Changes to a minibinder against a Halobacteroidaceae phosphoesterase

The surface covered by this 68-residue minibinder comprised a helical patch of the phosphoesterase, a neighbouring strand and loop with hydrophobic side chains, and a loop bearing both basic and acidic residues. All structures and binding outcomes here were computed, not measured.

Target sequence: MKLAVFSDAHGRNENIKEGLKKLPQVDYLLYAGDGVKDLMECEFLSGFEIIAVKGNRDFNAGYPRERIFKVGRKKILLTHGDNYRIKWGIDQLYYRAQELEANIVIFGHTHIRYAQEEQGILFFNPGSISLPRDGEEGSFGLLELEEDRINYKHYNLS

Starting binder: QGFERMRILQALFDLFLRLAGLTEEEYYASPEAKRAYKEKLRAAFGPNLPAGFDRRKNPAEIFEAFAQ

Computed backbone of the complex, before any changes:
């Protein structure tokens, strides 16, 4: 199972289209918020399942703030992260992940790439595809889920 | 350590915008601002940002070098 991971496009959806060209064929696209309504209206989003949440700038978007779902044997928490004060600490998001027995937590909001395993839980932020804050170009992720293994990687547009 | 790096980078970005007198929109529209920000990051962390960050574990020293 291959999952494309994007966040914080803020309506600049051509960047997601360009990012998808750099990936193998995927089974899922996960979107961690900010610009969710504009994204879900794009015609190029076909051939995979899309799971998206709204972010702190997605007013009246009609999307949930978080999604909990399984891909194979892995339980995934998808959230923007603002509700868990992710800019200030990982503890609130970690506690939520433990409550849910999640294996993977996908978040956004900071516009900065992140990938760390914390006590057996993968925390992954693809960064912003459009508005990076780490001095690099726009970024996104690929997760590859195998029976007992999680492979993950960040990509940049350029 | 990986989370602290993300938190510090977020704070440095906010600091850059304040010192430069730029909005985020103006920053992303300006190749010059992007280059200036990258240069300040390089000054604070060295040319290899992840490695430079590891050598500068004291946040106060990172922010001081960045503001120069």
């Amino acid at each position: 199972m291959k999952l494309a991971v994007f966040s914080d496009a803020h309506g600049r959806n051509e960047n997601i289209k360009e990012g998808l060209k750099k990936l193998p064929q995927v089974d899922y696209l996960l979107y961690a918020g900010d610009g969710v309504k504009d994204l879900m209206e794009c015609e190029f989003l076909s051939g995979f399942e899309i799971i998206a949440v709204k972010g702190n700038r997605d007013f009246n978007a009609g999307y949930p703030r978080e999604r909990i779902f399984k891909v194979g044997r892995k339980k995934i928490l998808l959230t923007h992260g603002d509700n868990y004060r992710i800019k200030w600490g990982i503890d609130q998001l970690y506690y939520r992940a433990q409550e849910l027995e999640a294996n993977i937590v996908i978040f956004g909001h900071t516009h900065i790439r992140y990938a760390q395993e914390e006590q057996g839980i993968l925390f992954f932020n693809p960064g912003s595809i459009s508005l990076p804050r780490d001095g690099e170009e726009g970024s996104f992720g690929l997760l590859e889920l195998e029976e007992d293994r999680i492979n993950y990687k960040h990509y940049n547009l350029s | 350590q990986g989370f602290e790096r993300m938190r510090i980078l977020q704070a440095l970005f906010d600091l850059f915008l304040r010192l430069a007198g730029l909005t985020e929109e103006e920053y992303y529209a300006s190749p010059e601002a992007k280059r200036a920000y990258k240069e300040k990051l390089r000054a604070a962390f060295g040319p290899n940002l992840p490695a430079g960050f590891d050598r500068r574990k004291n946040p106060a020293e990172i922010f001081e070098a960045f503001a120069q």

The binder's first helix lay across target residues I86 to I90 and T110 to Y114, while its second and third helices met the charged loop, L131 to E136. Each mutant was built on and compared with the reference, the best design up to that point. All changes were in the binder.

Mutant 1. Y28G removed a helix 2 ring that rested on target L131 and P132 and hydrogen-bonded to their backbone. The binder's predicted hold was essentially unchanged. Glycine only grazed L131, suggesting that the tyrosine's contacts contributed little.

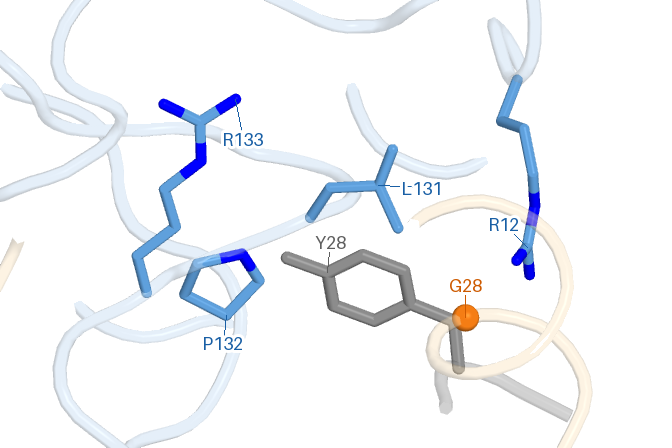
Y28G beside target R12, L131, P132 and R133, with the old side chain gray, the new residue orange and the target blue. Only one of the repeated predictions is pictured each time, with dashes for its possible hydrogen bonds; the description keeps to bonds found in a majority of the models.

Mutant 2. Q10L replaced a helix 1 glutamine that lay against target K87 and hydrogen-bonded to R133. The binder was predicted to bind more tightly, and this mutant became the reference. Leucine kept the K87 contact and added target I112, so hydrophobic packing probably outweighed the lost hydrogen bond.

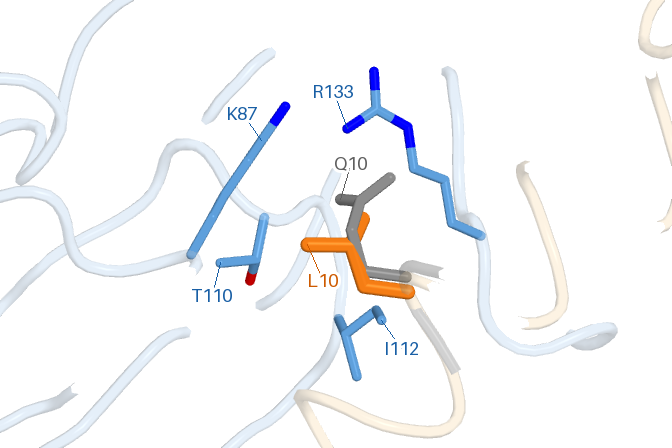
Q10L among target K87, T110, I112 and R133.

Mutant 3. P50Y changed a loop proline that brushed target R113 and E136. The computed effect on binding was about neutral, and the reference stood. Tyrosine packed against target R113 and D134 and hydrogen-bonded to D134, which binder L49 also reached, but these contacts brought no evident benefit.

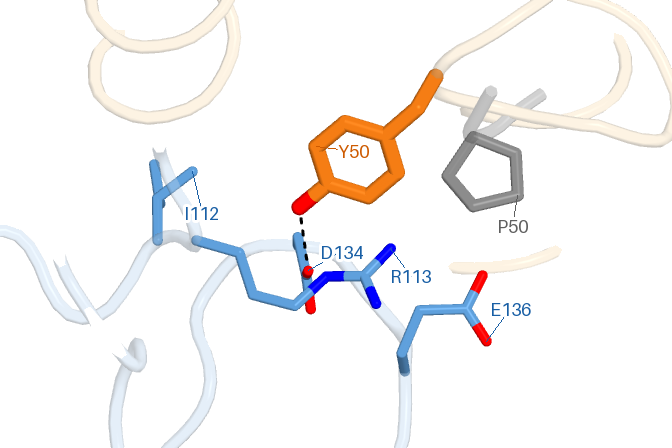
P50Y near target I112, R113, D134 and E136.

Mutant 4. F13W/E24Y/Y28L/K38A altered the ring on target R133, the tyrosine on L131 and P132, and the salt bridges to R133 and E136. The modelled hold loosened greatly. Binder W13, L28 and A38 still touched target R133, L131 and E136 respectively, while binder Y24 merely skimmed target R57. Losing both salt bridges was a plausible cause, though no change was isolated.

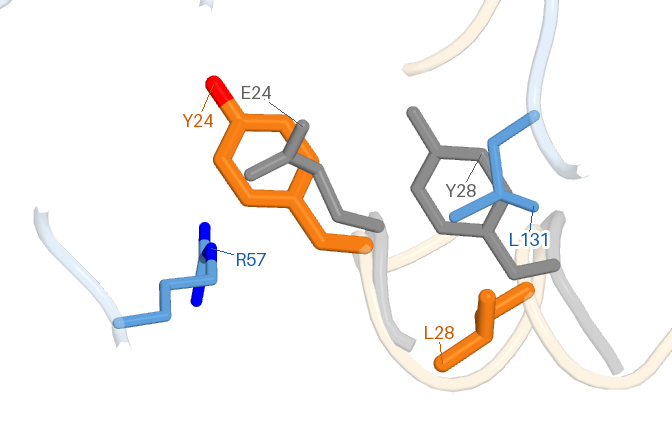
Y28L and E24Y near target R57 and L131, with the old binder laid onto the new pose.

Mutant 5. F3L/L10Y/F13W/L41W changed helix 1 residues touching the target's helical patch, I112, Y114 and R133, plus a helix 3 leucine near target D134 and G135. The binder was expected to bind far less tightly. It could not be placed reliably; crowding by the larger rings was one possibility.

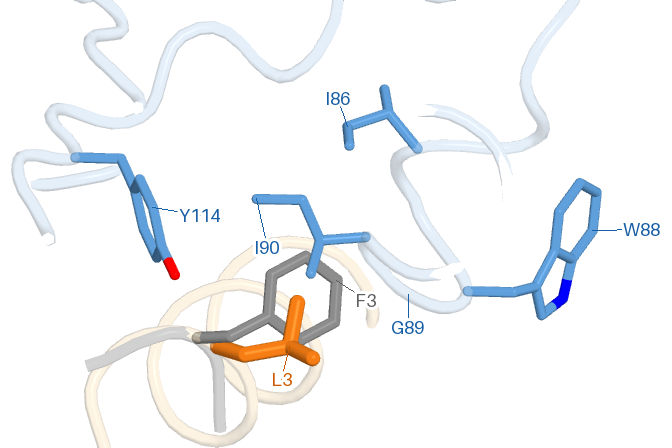
F3L with target I86, W88, G89, I90 and Y114.

Mutant 6. G2A/F3Y/F13W/P50Y changed a glycine just reaching target Y114 and Q116, the ring on the helical patch and Y114, the ring on R133, and the proline near R113. The predicted effect was positive, and all four changes entered the reference. Binder A2 nestled against target Y114 and Q116, and binder Y3 hydrogen-bonded to the backbone of target I86, W88 and G89. The tryptophan stayed on R133, and the loop tyrosine repeated its contacts from mutant 3. Binder L10 also gained target T110, while binder Y37 and L41 met target D134. A closer overall fit seemed likely, but no single change could be credited.

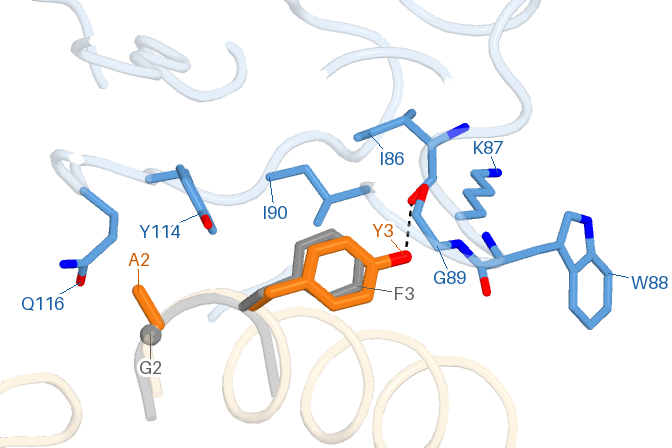
F3Y and G2A with target I86 to I90, Y114 and Q116.

Mutant 7. L41E put a carboxylate where helix 3 packed against target D134. The predicted hold loosened sharply. Glutamate made only glancing contact with D134 and G135, and binder Y37 lost its packing on both and its hydrogen bond to the target R133 backbone. Repulsion from D134 probably unsettled this region.

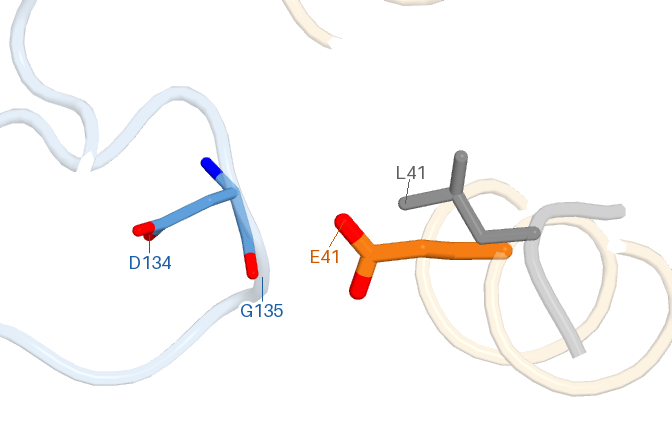
L41E beside target D134 and G135.

Mutant 8. Y3W/L10F/E24H/Y28H replaced the tyrosines bonded to the target's helical patch and charged loop, the leucine on K87, T110 and I112, and the glutamate paired with R133. The binder was predicted to bind much less tightly. No dependable arrangement emerged, so added bulk and lost polar contacts could not be told apart as causes.

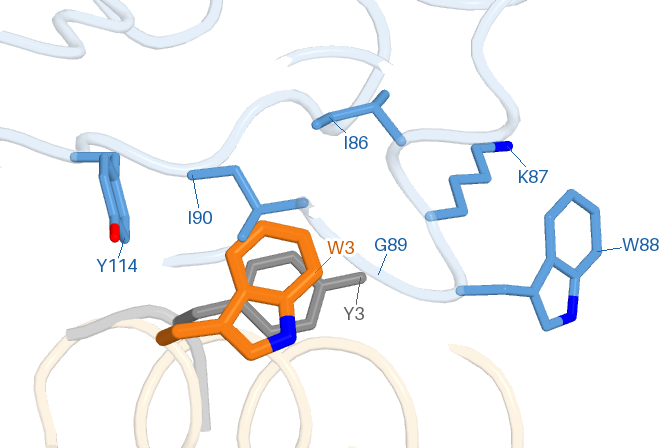
Y3W with target I86 to I90 and Y114.

Mutant 9. Y3M/R7H/E24D/K38A changed the tyrosine on the helical patch, an arginine grazing target K87 and W88, and both salt-bridging residues. The computed effect was negative. Binder H7 packed into the patch and bonded to its backbone, but M3 found no stable partner, the shorter D24 hardly reached target R133, and alanine could only rest against target E136. Binder Y37 and Y50 also lost some packing. Together, the losses apparently outweighed the gains.

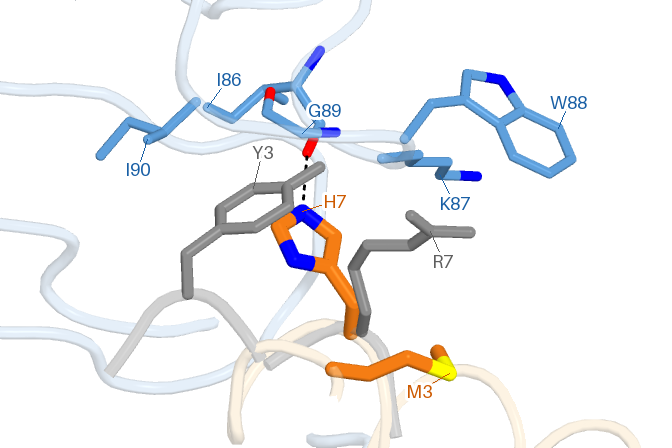
Y3M and R7H near target I86 to I90, with the old binder laid onto the new pose.

Mutant 10. E39Q neutralized a helix 3 residue with no lasting target contact. The modelled hold stayed about the same, and the change was not kept. Glutamine did not engage the target either, which likely explained the indifference.

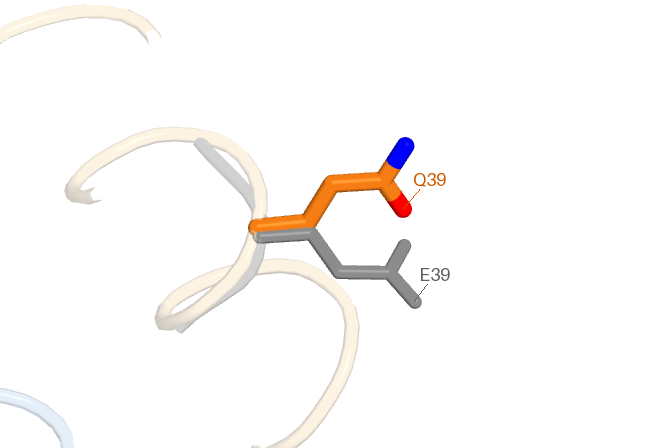
E39Q, with no target residue close enough to draw.

Mutant 11. A2I/Y3K/L9A/L10K rewrote the helix 1 face covering the target's helical patch, T110, I112, Y114 and Q116. The binder was expected to bind far less tightly. Its position was uncertain, but two lysines probably suited this largely hydrophobic surface poorly, especially near target K87.

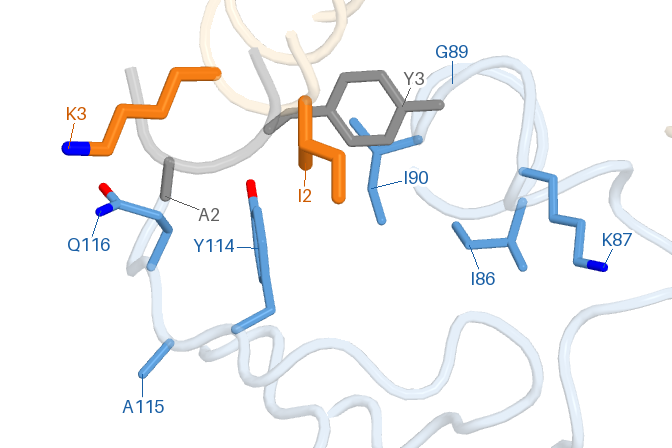
Y3K and A2I near target I86, K87, I90, Y114 and Q116.

Mutant 12. K38R replaced the helix 3 lysine paired with target E136. The predicted effect was roughly neutral, and lysine was retained. Arginine traded the salt bridge for a hydrogen bond to the target G135 backbone, suggesting that this bridge was replaceable.

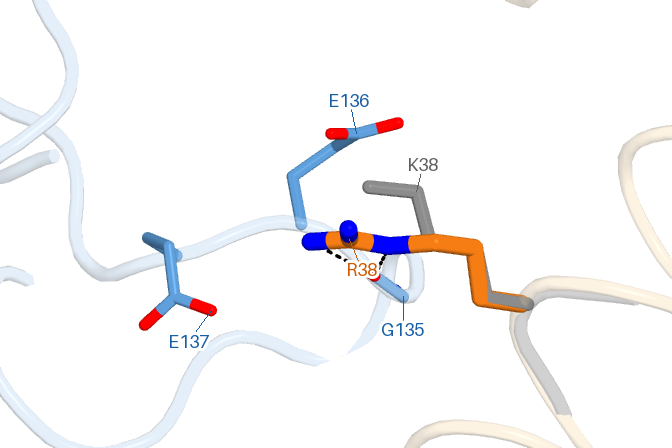
K38R beside target G135, E136 and E137.

Mutant 13. R7E/L9F/L10W/Y37D changed the arginine near target K87, both leucines on I112, and the tyrosine lying along R133 to G135. The computed hold loosened greatly. No trustworthy complex was obtained; oversized rings, or a new acid near target D134, might have been responsible.

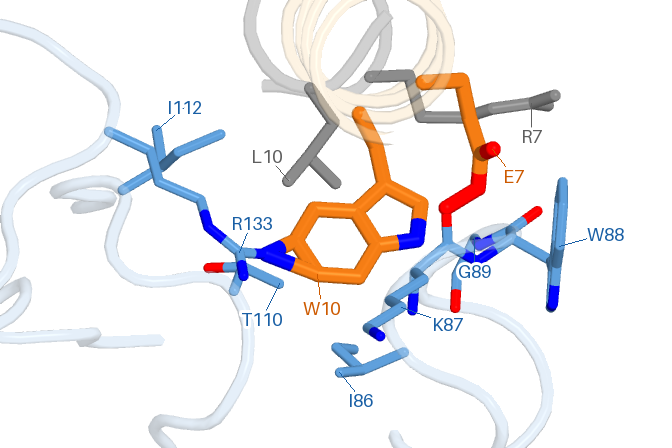
L10W and R7E with target I86 to G89, T110, I112 and R133.

Mutant 14. R7L/L9F/L10N/Y28L replaced the arginine near target K87, the leucines on I112, and the tyrosine on L131 and P132. The binder was predicted to bind much less tightly. New contacts nevertheless formed: binder L7 met target K87, the phenylalanine reached D134, the asparagine hydrogen-bonded to T110 and R133, and binder L28 touched target R12. Binder Y3 and Y37 both lost contacts, so the rearrangement may have cost more than it supplied.

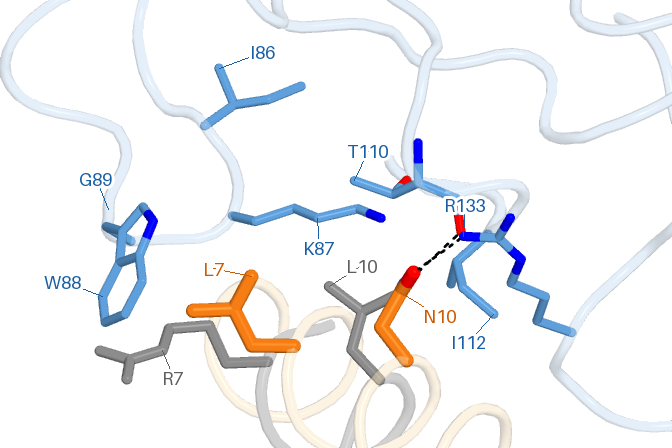
L10N and R7L with target I86 to G89, T110, I112 and R133.

Mutant 15. L9F alone enlarged a helix 1 leucine resting on target I112. The modelled effect was negative. The ring kept I112 and extended to target D134, which binder Y37 no longer packed against, suggesting competition for that space.

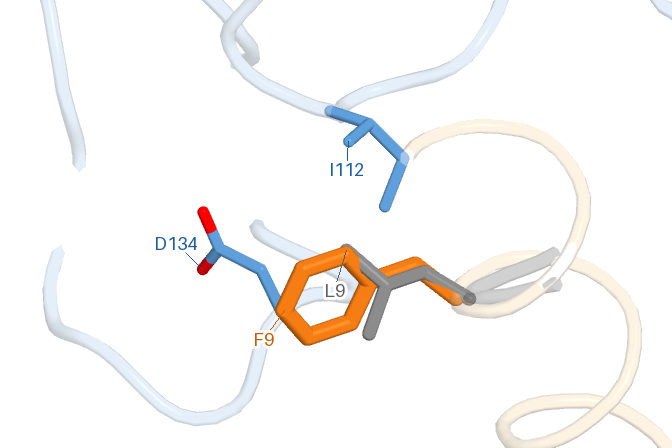
L9F with target I112 and D134.

Mutant 16. M6F/W13E/Y28L/L41S changed the methionine seated among target F107, T110, I112 and Y114, and three residues covering L131 to D134. The predicted hold loosened sharply. Without a reliable placement of the binder, contacts could not explain the loss.

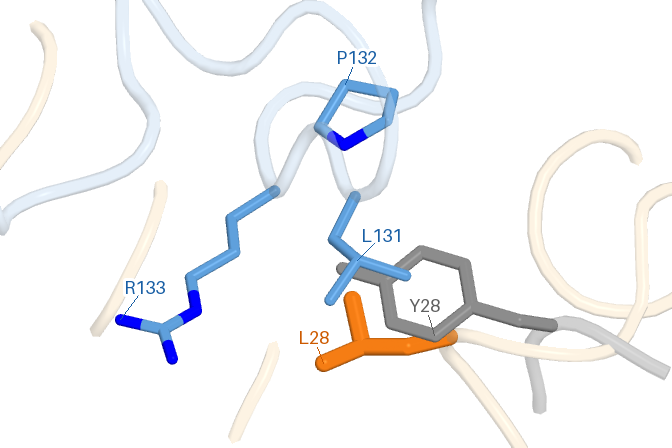
Y28L near target L131, P132 and R133, with the mutant laid onto the earlier design's pose.

Mutant 17. Y3L removed the tyrosine that bonded to the helical patch's backbone and touched target I86, G89, I90 and Y114. The binder was expected to bind about as tightly, and the reference stood. Leucine packed against G89 and I90, while binder M6 lost target I112. Hydrophobic contact apparently sufficed without the hydrogen bonds, although methionine had not held this site amid the other changes of mutant 9.

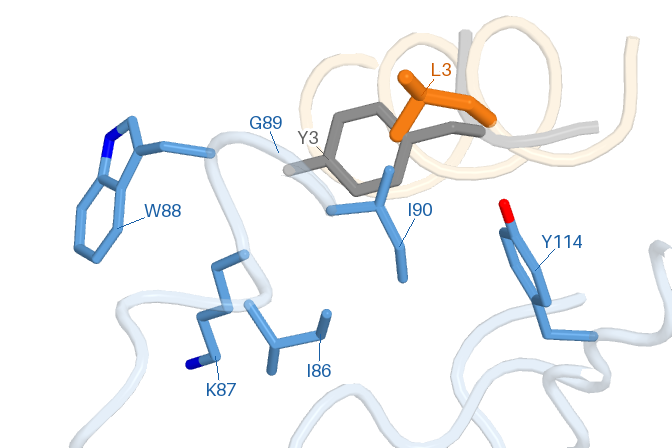
Y3L with target I86 to I90 and Y114.

Mutant 18. L49I swapped a loop leucine on target D134 for its isomer. The computed effect was about neutral, and the change was not kept. Isoleucine made the same contact, so branching seemed unimportant.

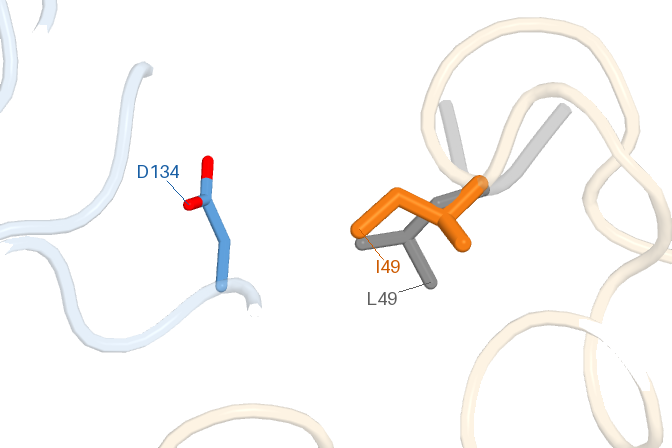
L49I beside target D134.

The best design overall was mutant 6, carrying G2A/F3Y/Q10L/F13W/P50Y. Its interface was modelled with confidence, and it was predicted to bind more tightly than the start.

Final binder: QAYERMRILLALWDLFLRLAGLTEEEYYASPEAKRAYKEKLRAAFGPNLYAGFDRRKNPAEIFEAFAQ

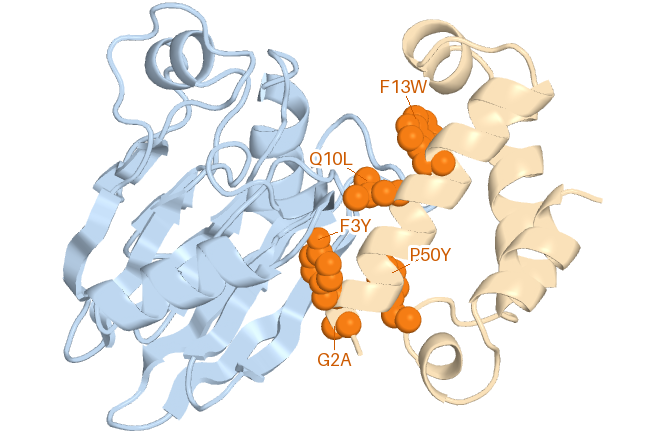
The final complex, with the target pale blue, the binder pale orange and side chains that differ from the start as orange spheres.

The predictions favored a hydrophobic helix 1 face, with leucines at binder positions 9 and 10 against target I112 and tyrosine or leucine at position 3 on the helical patch. Binder M6 sat centrally but was never changed alone, and A2, W13 and Y50 were favored only as part of a group.

Along the target's charged loop, the predictions favored leucine at binder position 41 and an undisturbed Y37, which lost contacts in every poorer mutant that could be placed. Binder E24 seemed worth keeping opposite target R133, though it too was never tested alone. Positions 28, 38, 39 and 49 tolerated the single changes tried. The features to avoid were an acid facing target D134, a bulky ring at position 9 and, less certainly, aromatic or polar side chains at position 10.